Nanobody design against an antibiotic biosynthesis monooxygenase

The target is an antibiotic biosynthesis monooxygenase from a Caldilineaceae bacterium.

Target sequence: MIIIGGDMKIKVEHRADAIAAFVAMQQASQAEEGCITYVFSADLEAEDTIHLFEIWEDTETLAAHGQTAHMAAFREKMANYRISANIGRYSAEPAS

Starting nanobody, numbered sequentially along the chain: QVQLVESGGGLVQPGGSLRLSCAASGFTGSFRAMGWYRQAPGKQRELVARFKTGGIIFYADSVKGRFTISGDNAKNTVYLQMNSLKPEDTAVYYCNAIRLEFGPGLRIYMYWGQGTQVTVSS

Modelled complex:
Amino acid sequence: MIIIGGDMKIKVEHRADAIAAFVAMQQASQAEEGCITYVFSADLEAEDTIHLFEIWEDTETLAAHGQTAHMAAFREKMANYRISANIGRYSAEPAS
Amino acid sequence: QVQLVESGGGLVQPGGSLRLSCAASGFTGSFRAMGWYRQAPGKQRELVARFKTGGIIFYADSVKGRFTISGDNAKNTVYLQMNSLKPEDTAVYYCNAIRLEFGPGLRIYMYWGQGTQVTVSS
């Protein structure tokens, strides 16, 4: 399994539009074959910060996620809203 | 101890129908996902259908429109209604369940049934 975790800083003046883009991306990604979990979360203290948590079945399904039309649309919108990102990728084995 | 038990497999003619059932025992909470994989002889195991929390459903393209996954949350049970069966659907069908446990760290549990044979013979 592959875990993706981190955060993004967004332009606060565009927060409402950025949230709409995050919701659309989340919904489309959650319907993908290998997606176990896909969620964006607002930071409780920093209004410019959105957290990301994803679980993917394998490297192949994560790679397919990168090639989707909704990923391309999301990247285009985030070019207007995102200041920075700090995102890690981790390999994991199920506990049992 | 969590166990997944499949039932409902068998031999059918092309165009026939089967309904698979999978019941989880030894767990009273909710799974993040339950679903069905299949493996034909000499092939890799493939995801057929998955039911996730929030009502999110996935179908493989090869079964879309013919197969319907459904769940009974009160019984931790998932069903696969298989209609218009083809010889290409012949495989062992495996129930799968995924559980997330949040505590001092994240734990991901993946459970597999023993499988049930589906044979579609012309």

Every structure and every change in binding described here is a computed prediction, and none has been measured.

1. What happens when the nanobody takes R32Y in CDR1 and I108D in CDR3? The variant scores far below the starting design, which remains the current lead. R32 hydrogen-bonds to the target's I36 backbone and T37, while I108 lies against the target's M1 and I55 and pairs backbone to backbone with A95. The variant has no reliable modelled placement. A charged aspartate probably suits that greasy patch poorly, though the rigid tyrosine could also be responsible.

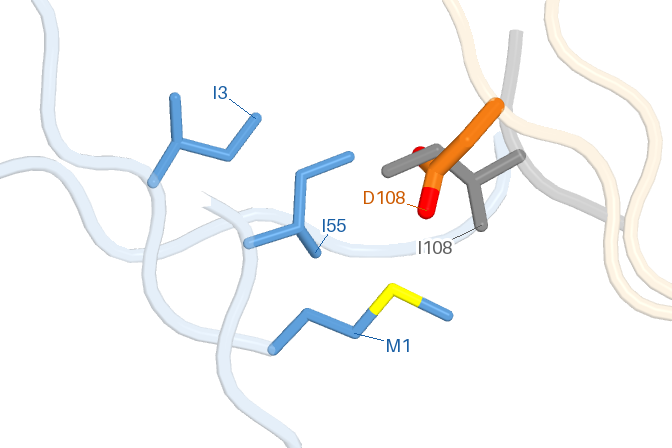
I108D beside the target's M1, I3 and I55, with the old side chain gray, the new one orange and target residues blue. Only one of the repeated predictions is pictured each time, with dashes for its possible hydrogen bonds; the text goes by what most predictions agree on, which may be fewer bonds.

2. How does the design respond to K52L in CDR2 with I98Y in CDR3? It scores about level with the current lead, and neither edit is kept. Leucine trades the lysine's hydrogen bonds to the backbone of the target's Q30 and C35 for nonpolar contact with Q30 and I36. Y98 still covers the target's M1 and I36 and adds a hydrogen bond to its E57. The binder's R50 meets I36 but loses its bond to the target's E33 backbone. Gains and losses may simply cancel.

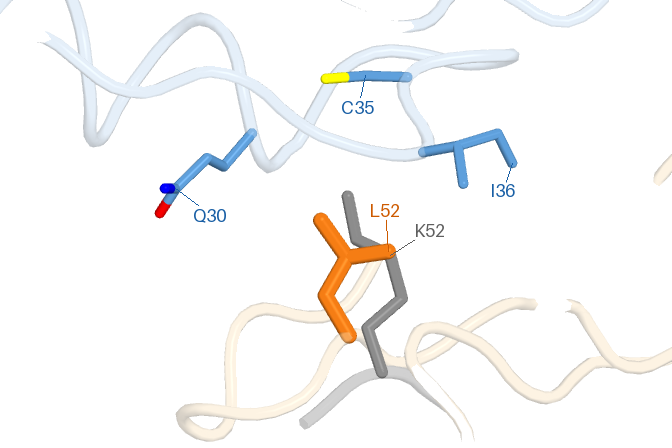
K52L with the target's Q30, C35 and I36.

3. What comes of K52L and I56A in CDR2, together with Y109W in CDR3? This set scores above the current lead and replaces it. L52 rests on the target's I36, the small A56 still reaches Q30, and W109 lies over A95 and S96 as the tyrosine did. The binder's R50 picks up the target's I36 and F58 picks up its E32, while L47's contact and R50's backbone bond with E33 are lost. More nonpolar coverage may help, but no single edit can take the credit.

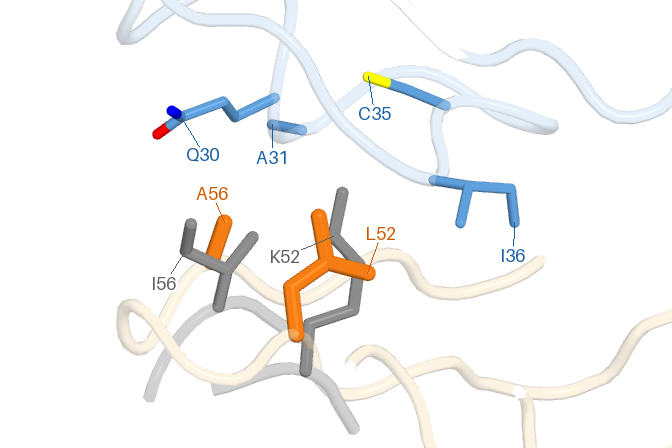
K52L and I56A near the target's Q30, A31, C35 and I36.

4. Where do two CDR2 edits, L52Y and I57F, leave the design? It scores far below the current lead, with no dependable predicted complex. L52 sits against the target's I36, whereas the binder's I57 only grazes A31. A tyrosine ring may be too bulky for the space beside I36, although the phenylalanine could also disturb the loop.

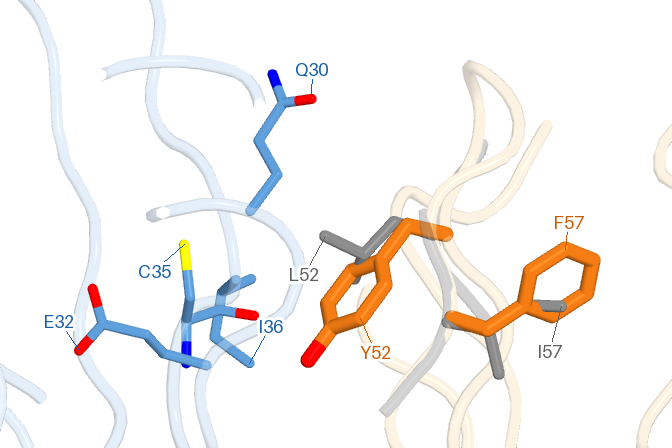
L52Y and I57F overlaid on the earlier design's pose, with the target's Q30, E32, C35 and I36.

5. What is the effect of R32Q in CDR1 plus F58W in CDR2? The pair scores above the current lead, and both edits carry forward. Q32 keeps the arginine's hydrogen bonds to the target's I36 backbone and T37, so a positive charge appears unnecessary here. W58 covers the target's E32 and E33 as phenylalanine did, while the binder's M110 loses a backbone bond to S96. The larger ring may bury more surface, but the contacts alone do not explain the gain.

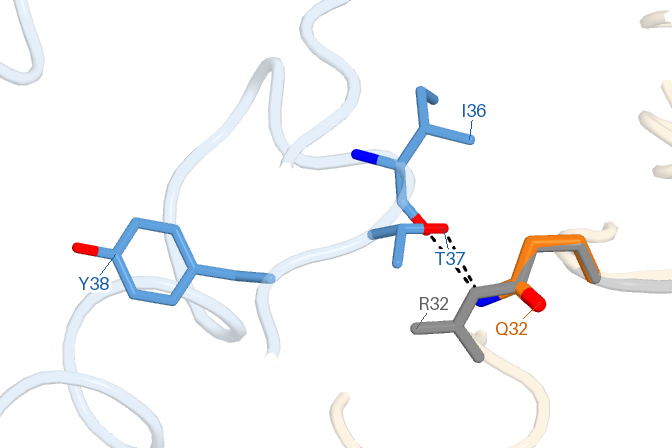
R32Q alongside the target's I36, T37 and Y38.

6. How do Q32N in CDR1 and A56Y in CDR2 fare? Together they score below the current lead and are dropped. Asparagine, one carbon shorter than glutamine, loses the hydrogen bonds to the target's I36 and T37 and only skims I36. The binder's R50 also loses touch with I36. Y56 reaches the target's Q27 and hydrogen-bonds to Q30, but this apparently does not compensate. Position 32 seems to need a polar group with enough reach.

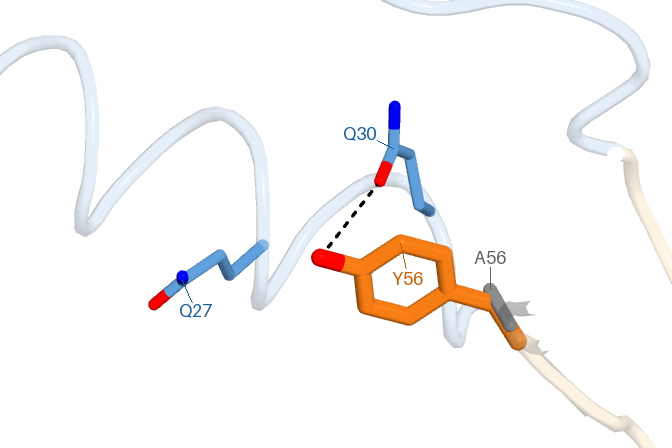
A56Y with the target's Q27 and Q30.

7. What follows from L52P and I57K in CDR2, with F102R in CDR3? The result scores far below the current lead, and no trustworthy binding arrangement emerges. In the lead, L52 touches the target's Q30 and I36, F102 meets its F53, and I57 is peripheral. Proline restricts the backbone and removes an amide hydrogen, while the other edits put charges in place of hydrophobic groups. Any of these could contribute.

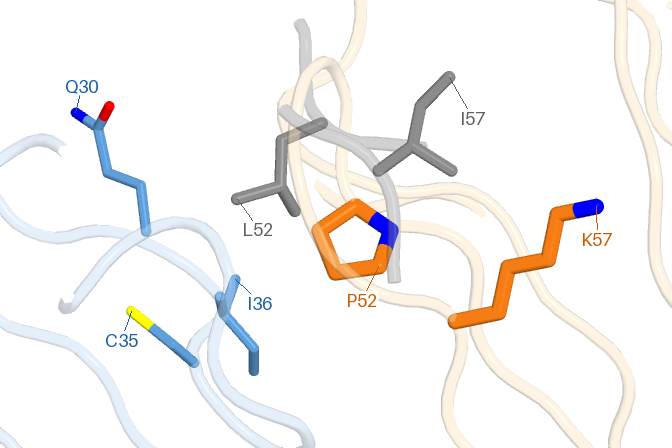
L52P and I57K near the target's Q30, C35 and I36.

8. What do R50N and I57V, both in CDR2, do? They score far below the current lead, leaving the modelled placement uncertain. In the lead, R50 forms a salt bridge with the target's E57, hydrogen-bonds to the E33 backbone and leans on I36. A short, neutral asparagine cannot supply that charge or reach. This is the likelier cause, since valine is a mild change at a marginal position, but the edits are not tested apart.

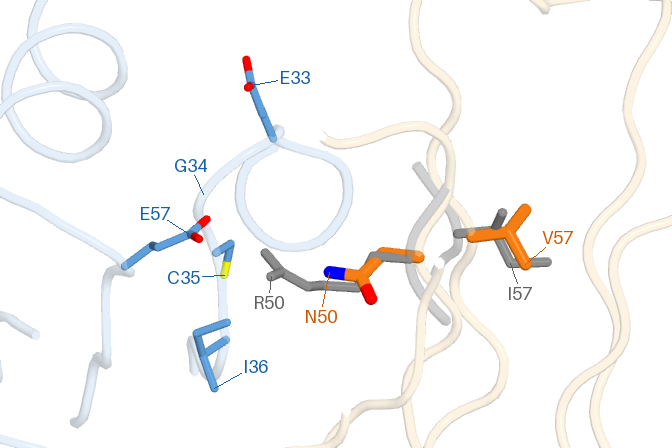
R50N and I57V overlaid on the earlier design's pose, with the target's E33, G34, C35, I36 and E57.

9. How does I57Y in CDR2 combine with L100A in CDR3? The combination scores below the current lead. Y57 stays at the fringe of the target's A31, while A100 gives up most of the leucine's contact with I55. The binder's Q32 loses its hold on the target's I36, and I108 loses I3, although L52 gains C35 and L106 gains I3. Shrinking position 100 plausibly leaves a gap that lets its neighbors shift.

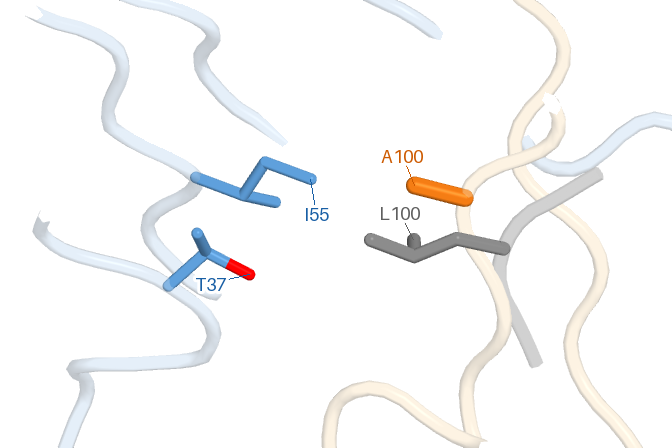
L100A beside the target's T37 and I55.

10. What about A56T in CDR2 and W109M in CDR3? This variant scores below the current lead. T56 touches the target's A31 as well as Q30, and M109 still meets A95 and S96. The binder's R107 gains A95 and M110 regains its backbone bond to S96, but W58 loses the target's E32 and I98 loses M1. The contacts give no clear explanation, though a flexible methionine may cover the target's tail less well than a flat ring.

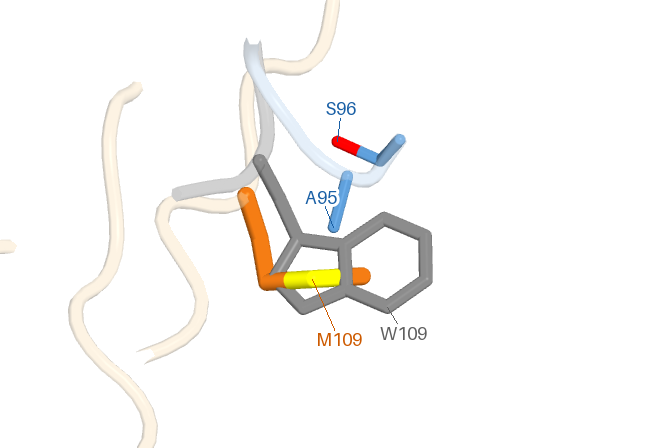
W109M with the target's A95 and S96.

11. What happens with L106A and I108K, both in CDR3? The design scores far below the current lead and has no credible predicted fit. L106 had rested on the target's F53, and I108 on M1, I3 and I55. Alanine removes much of the nonpolar surface at one site, and lysine brings a charge to the other. As with aspartate in trial 1, the cost of burying a charge at 108 is a plausible factor.

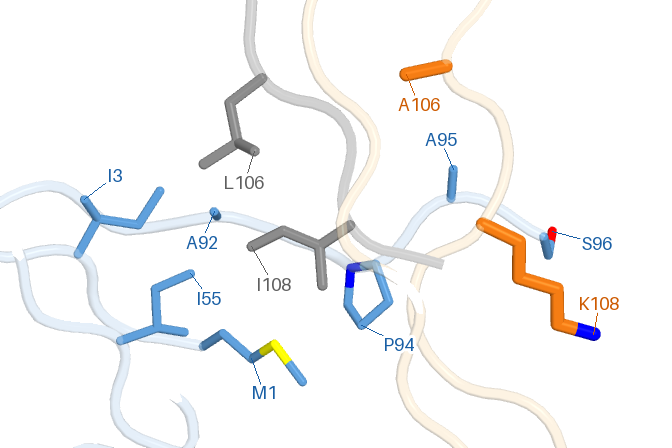
I108K and L106A overlaid on the earlier design's pose, with the target's M1, I3, I55 and A92, P94, A95 and S96.

12. How does the nanobody take L52I in CDR2 and F102E in CDR3? It scores below the current lead. I52 keeps contact with the target's Q30 but loses I36, perhaps because isoleucine branches closer to the backbone than leucine. E102 makes no lasting contact, whereas phenylalanine met the target's F53. Each edit removes a hydrophobic contact, and their shares cannot be separated.

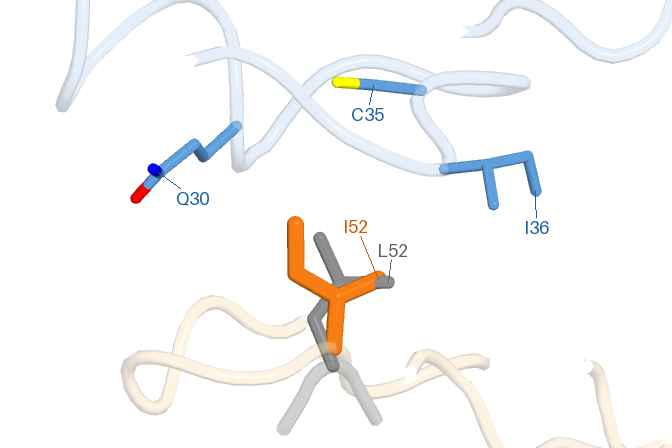
L52I with the target's Q30, C35 and I36.

13. What results from F102V and I108R in CDR3? The pair scores far below the current lead, and the complex cannot be modelled with confidence. Valine lacks the ring that met the target's F53, and arginine puts a long, charged group where isoleucine nestled among M1, I3 and I55. Charges of both signs at 108 have now accompanied steep drops. That suggests a need for a nonpolar residue, though each came with another edit.

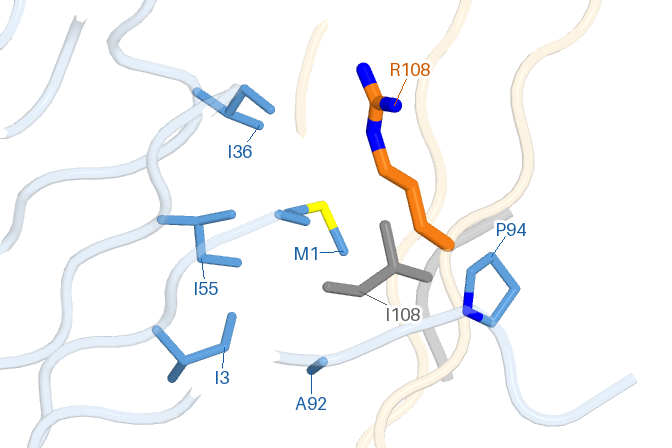
I108R among the target's M1, I3, I36, I55, A92 and P94.

14. Where do L52F in CDR2 and L106V in CDR3 land? They score far below the current lead, without a settled predicted pose. Both edits preserve hydrophobic character but change shape. Phenylalanine may crowd the site by the target's Q30 and I36, as suspected for tyrosine, and valine may be too short to reach the target's F53.

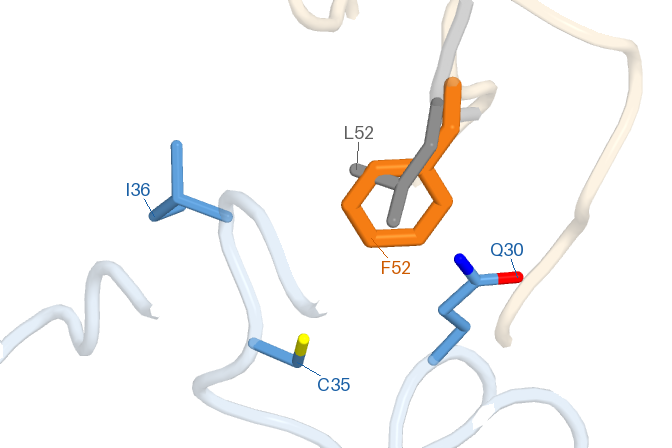
L52F overlaid on the earlier design's pose, with the target's Q30, C35 and I36.

15. What is the outcome of L52G and I57L in CDR2? The variant scores far below the current lead, again with no reliable placement. Glycine removes the side chain that met the target's Q30 and I36 and makes the loop more flexible. Leucine at 57 is a conservative swap, so glycine is the stronger suspect, although position 57 could matter for loop shape despite its slight contact.

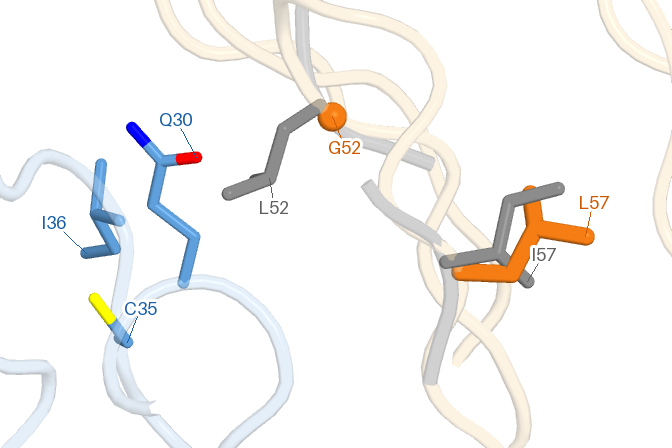
L52G and I57L near the target's Q30, C35 and I36.

16. How do I98Y and L106F in CDR3 perform? They score above the current lead, and both are carried forward. Y98 retains the target's M1 and I36 while its hydroxyl can supply the new hydrogen bond to E57. F106 sets an aromatic ring against the target's F53. The binder's W58 also gains A31, and R107 gains A95. I98Y was part of the level result in trial 2, so the gain may depend on F106 or on edits kept since then.

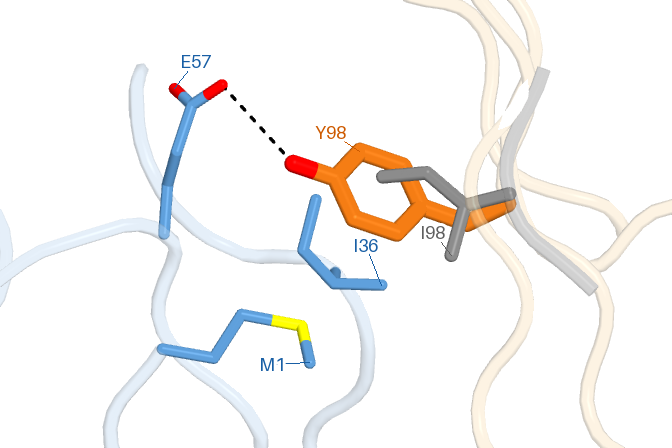
I98Y with the target's M1, I36 and E57.

17. What do I57F in CDR2 and Y98R in CDR3 bring? The design scores far below the current lead, and its modelled position is unreliable. Arginine might in principle pair with the target's E57, but it replaces a ring lying on M1 and I36 and puts another positive charge near the binder's R50. That may be costly. I57F also featured in the steep drop of trial 4, so it cannot be cleared.

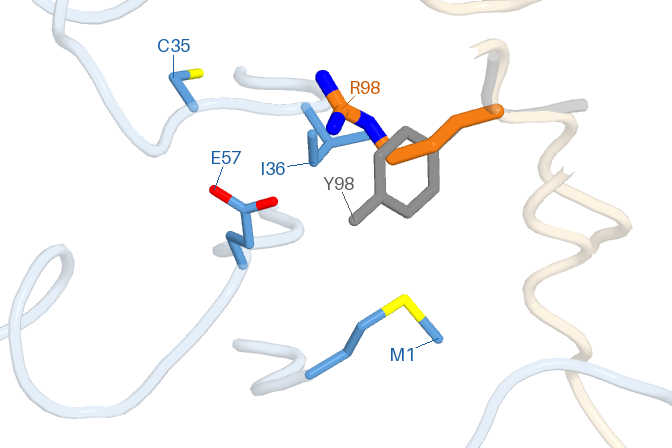
Y98R overlaid on the earlier design's pose, with the target's M1, C35, I36 and E57.

18. What happens when CDR3 takes F102W, G103F and M110L? This set scores above the current lead and takes its place. F102 has no persistent contact in the preceding lead, but the larger W102 reaches the target's F53. L110 lies against P94 as methionine did, and position 103 makes no stable contact either way. The restored aromatic contact is a plausible source of the gain, though F103 could affect loop shape and no edit is isolated.

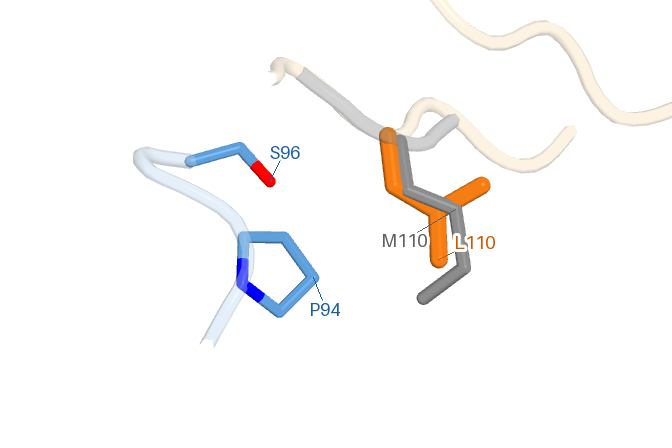
M110L beside the target's P94 and S96.

The design from trial 18 is the best overall, and its predicted binding scores far above that of the start, with a confidently modelled interface. It carries R32Q, K52L, I56A, F58W, I98Y, F102W, G103F, L106F, Y109W and M110L.

Final nanobody: QVQLVESGGGLVQPGGSLRLSCAASGFTGSFQAMGWYRQAPGKQRELVARFLTGGAIWYADSVKGRFTISGDNAKNTVYLQMNSLKPEDTAVYYCNAYRLEWFPGFRIWLYWGQGTQVTVSS

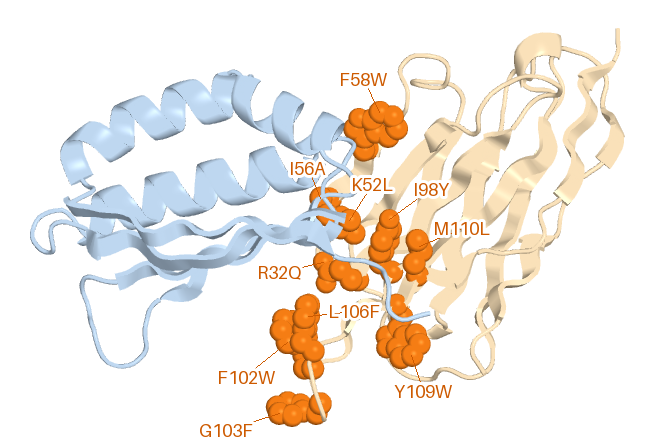
The whole final complex, with the target pale blue, the binder pale orange and side chains that differ from the start as orange spheres.

What does this target want from a binder? The predictions favor hydrophobic coverage of its strand residues M1, I3, F53 and I55. The nanobody supplies this with I108, L100 and aromatic rings at 102 and 106. Along the target's tail, from P94 to S96, they favor L110 and W109, with the backbone of 108 paired to A95.

Around the target's I36 and E57, the predictions favor a mix of nonpolar contact and well-placed polar groups. The binder's R50 provides the salt bridge, Y98 and the untested framework Y37 hydrogen-bond to E57, and Q32 reaches the I36 backbone and T37. Leucine is the favored shape at 52, with a small alanine at 56 and tryptophan at 58 over the target's E32 and E33.

The predictions argue against charge at binder positions 98, 102 and 108, shorter side chains at 50, 100 and 106, asparagine or tyrosine at 32, and aromatic rings, proline, glycine or isoleucine at 52. No trial changing the binder's I57 improves the design. Since every trial combines edits, these preferences are inferences from the overall pattern.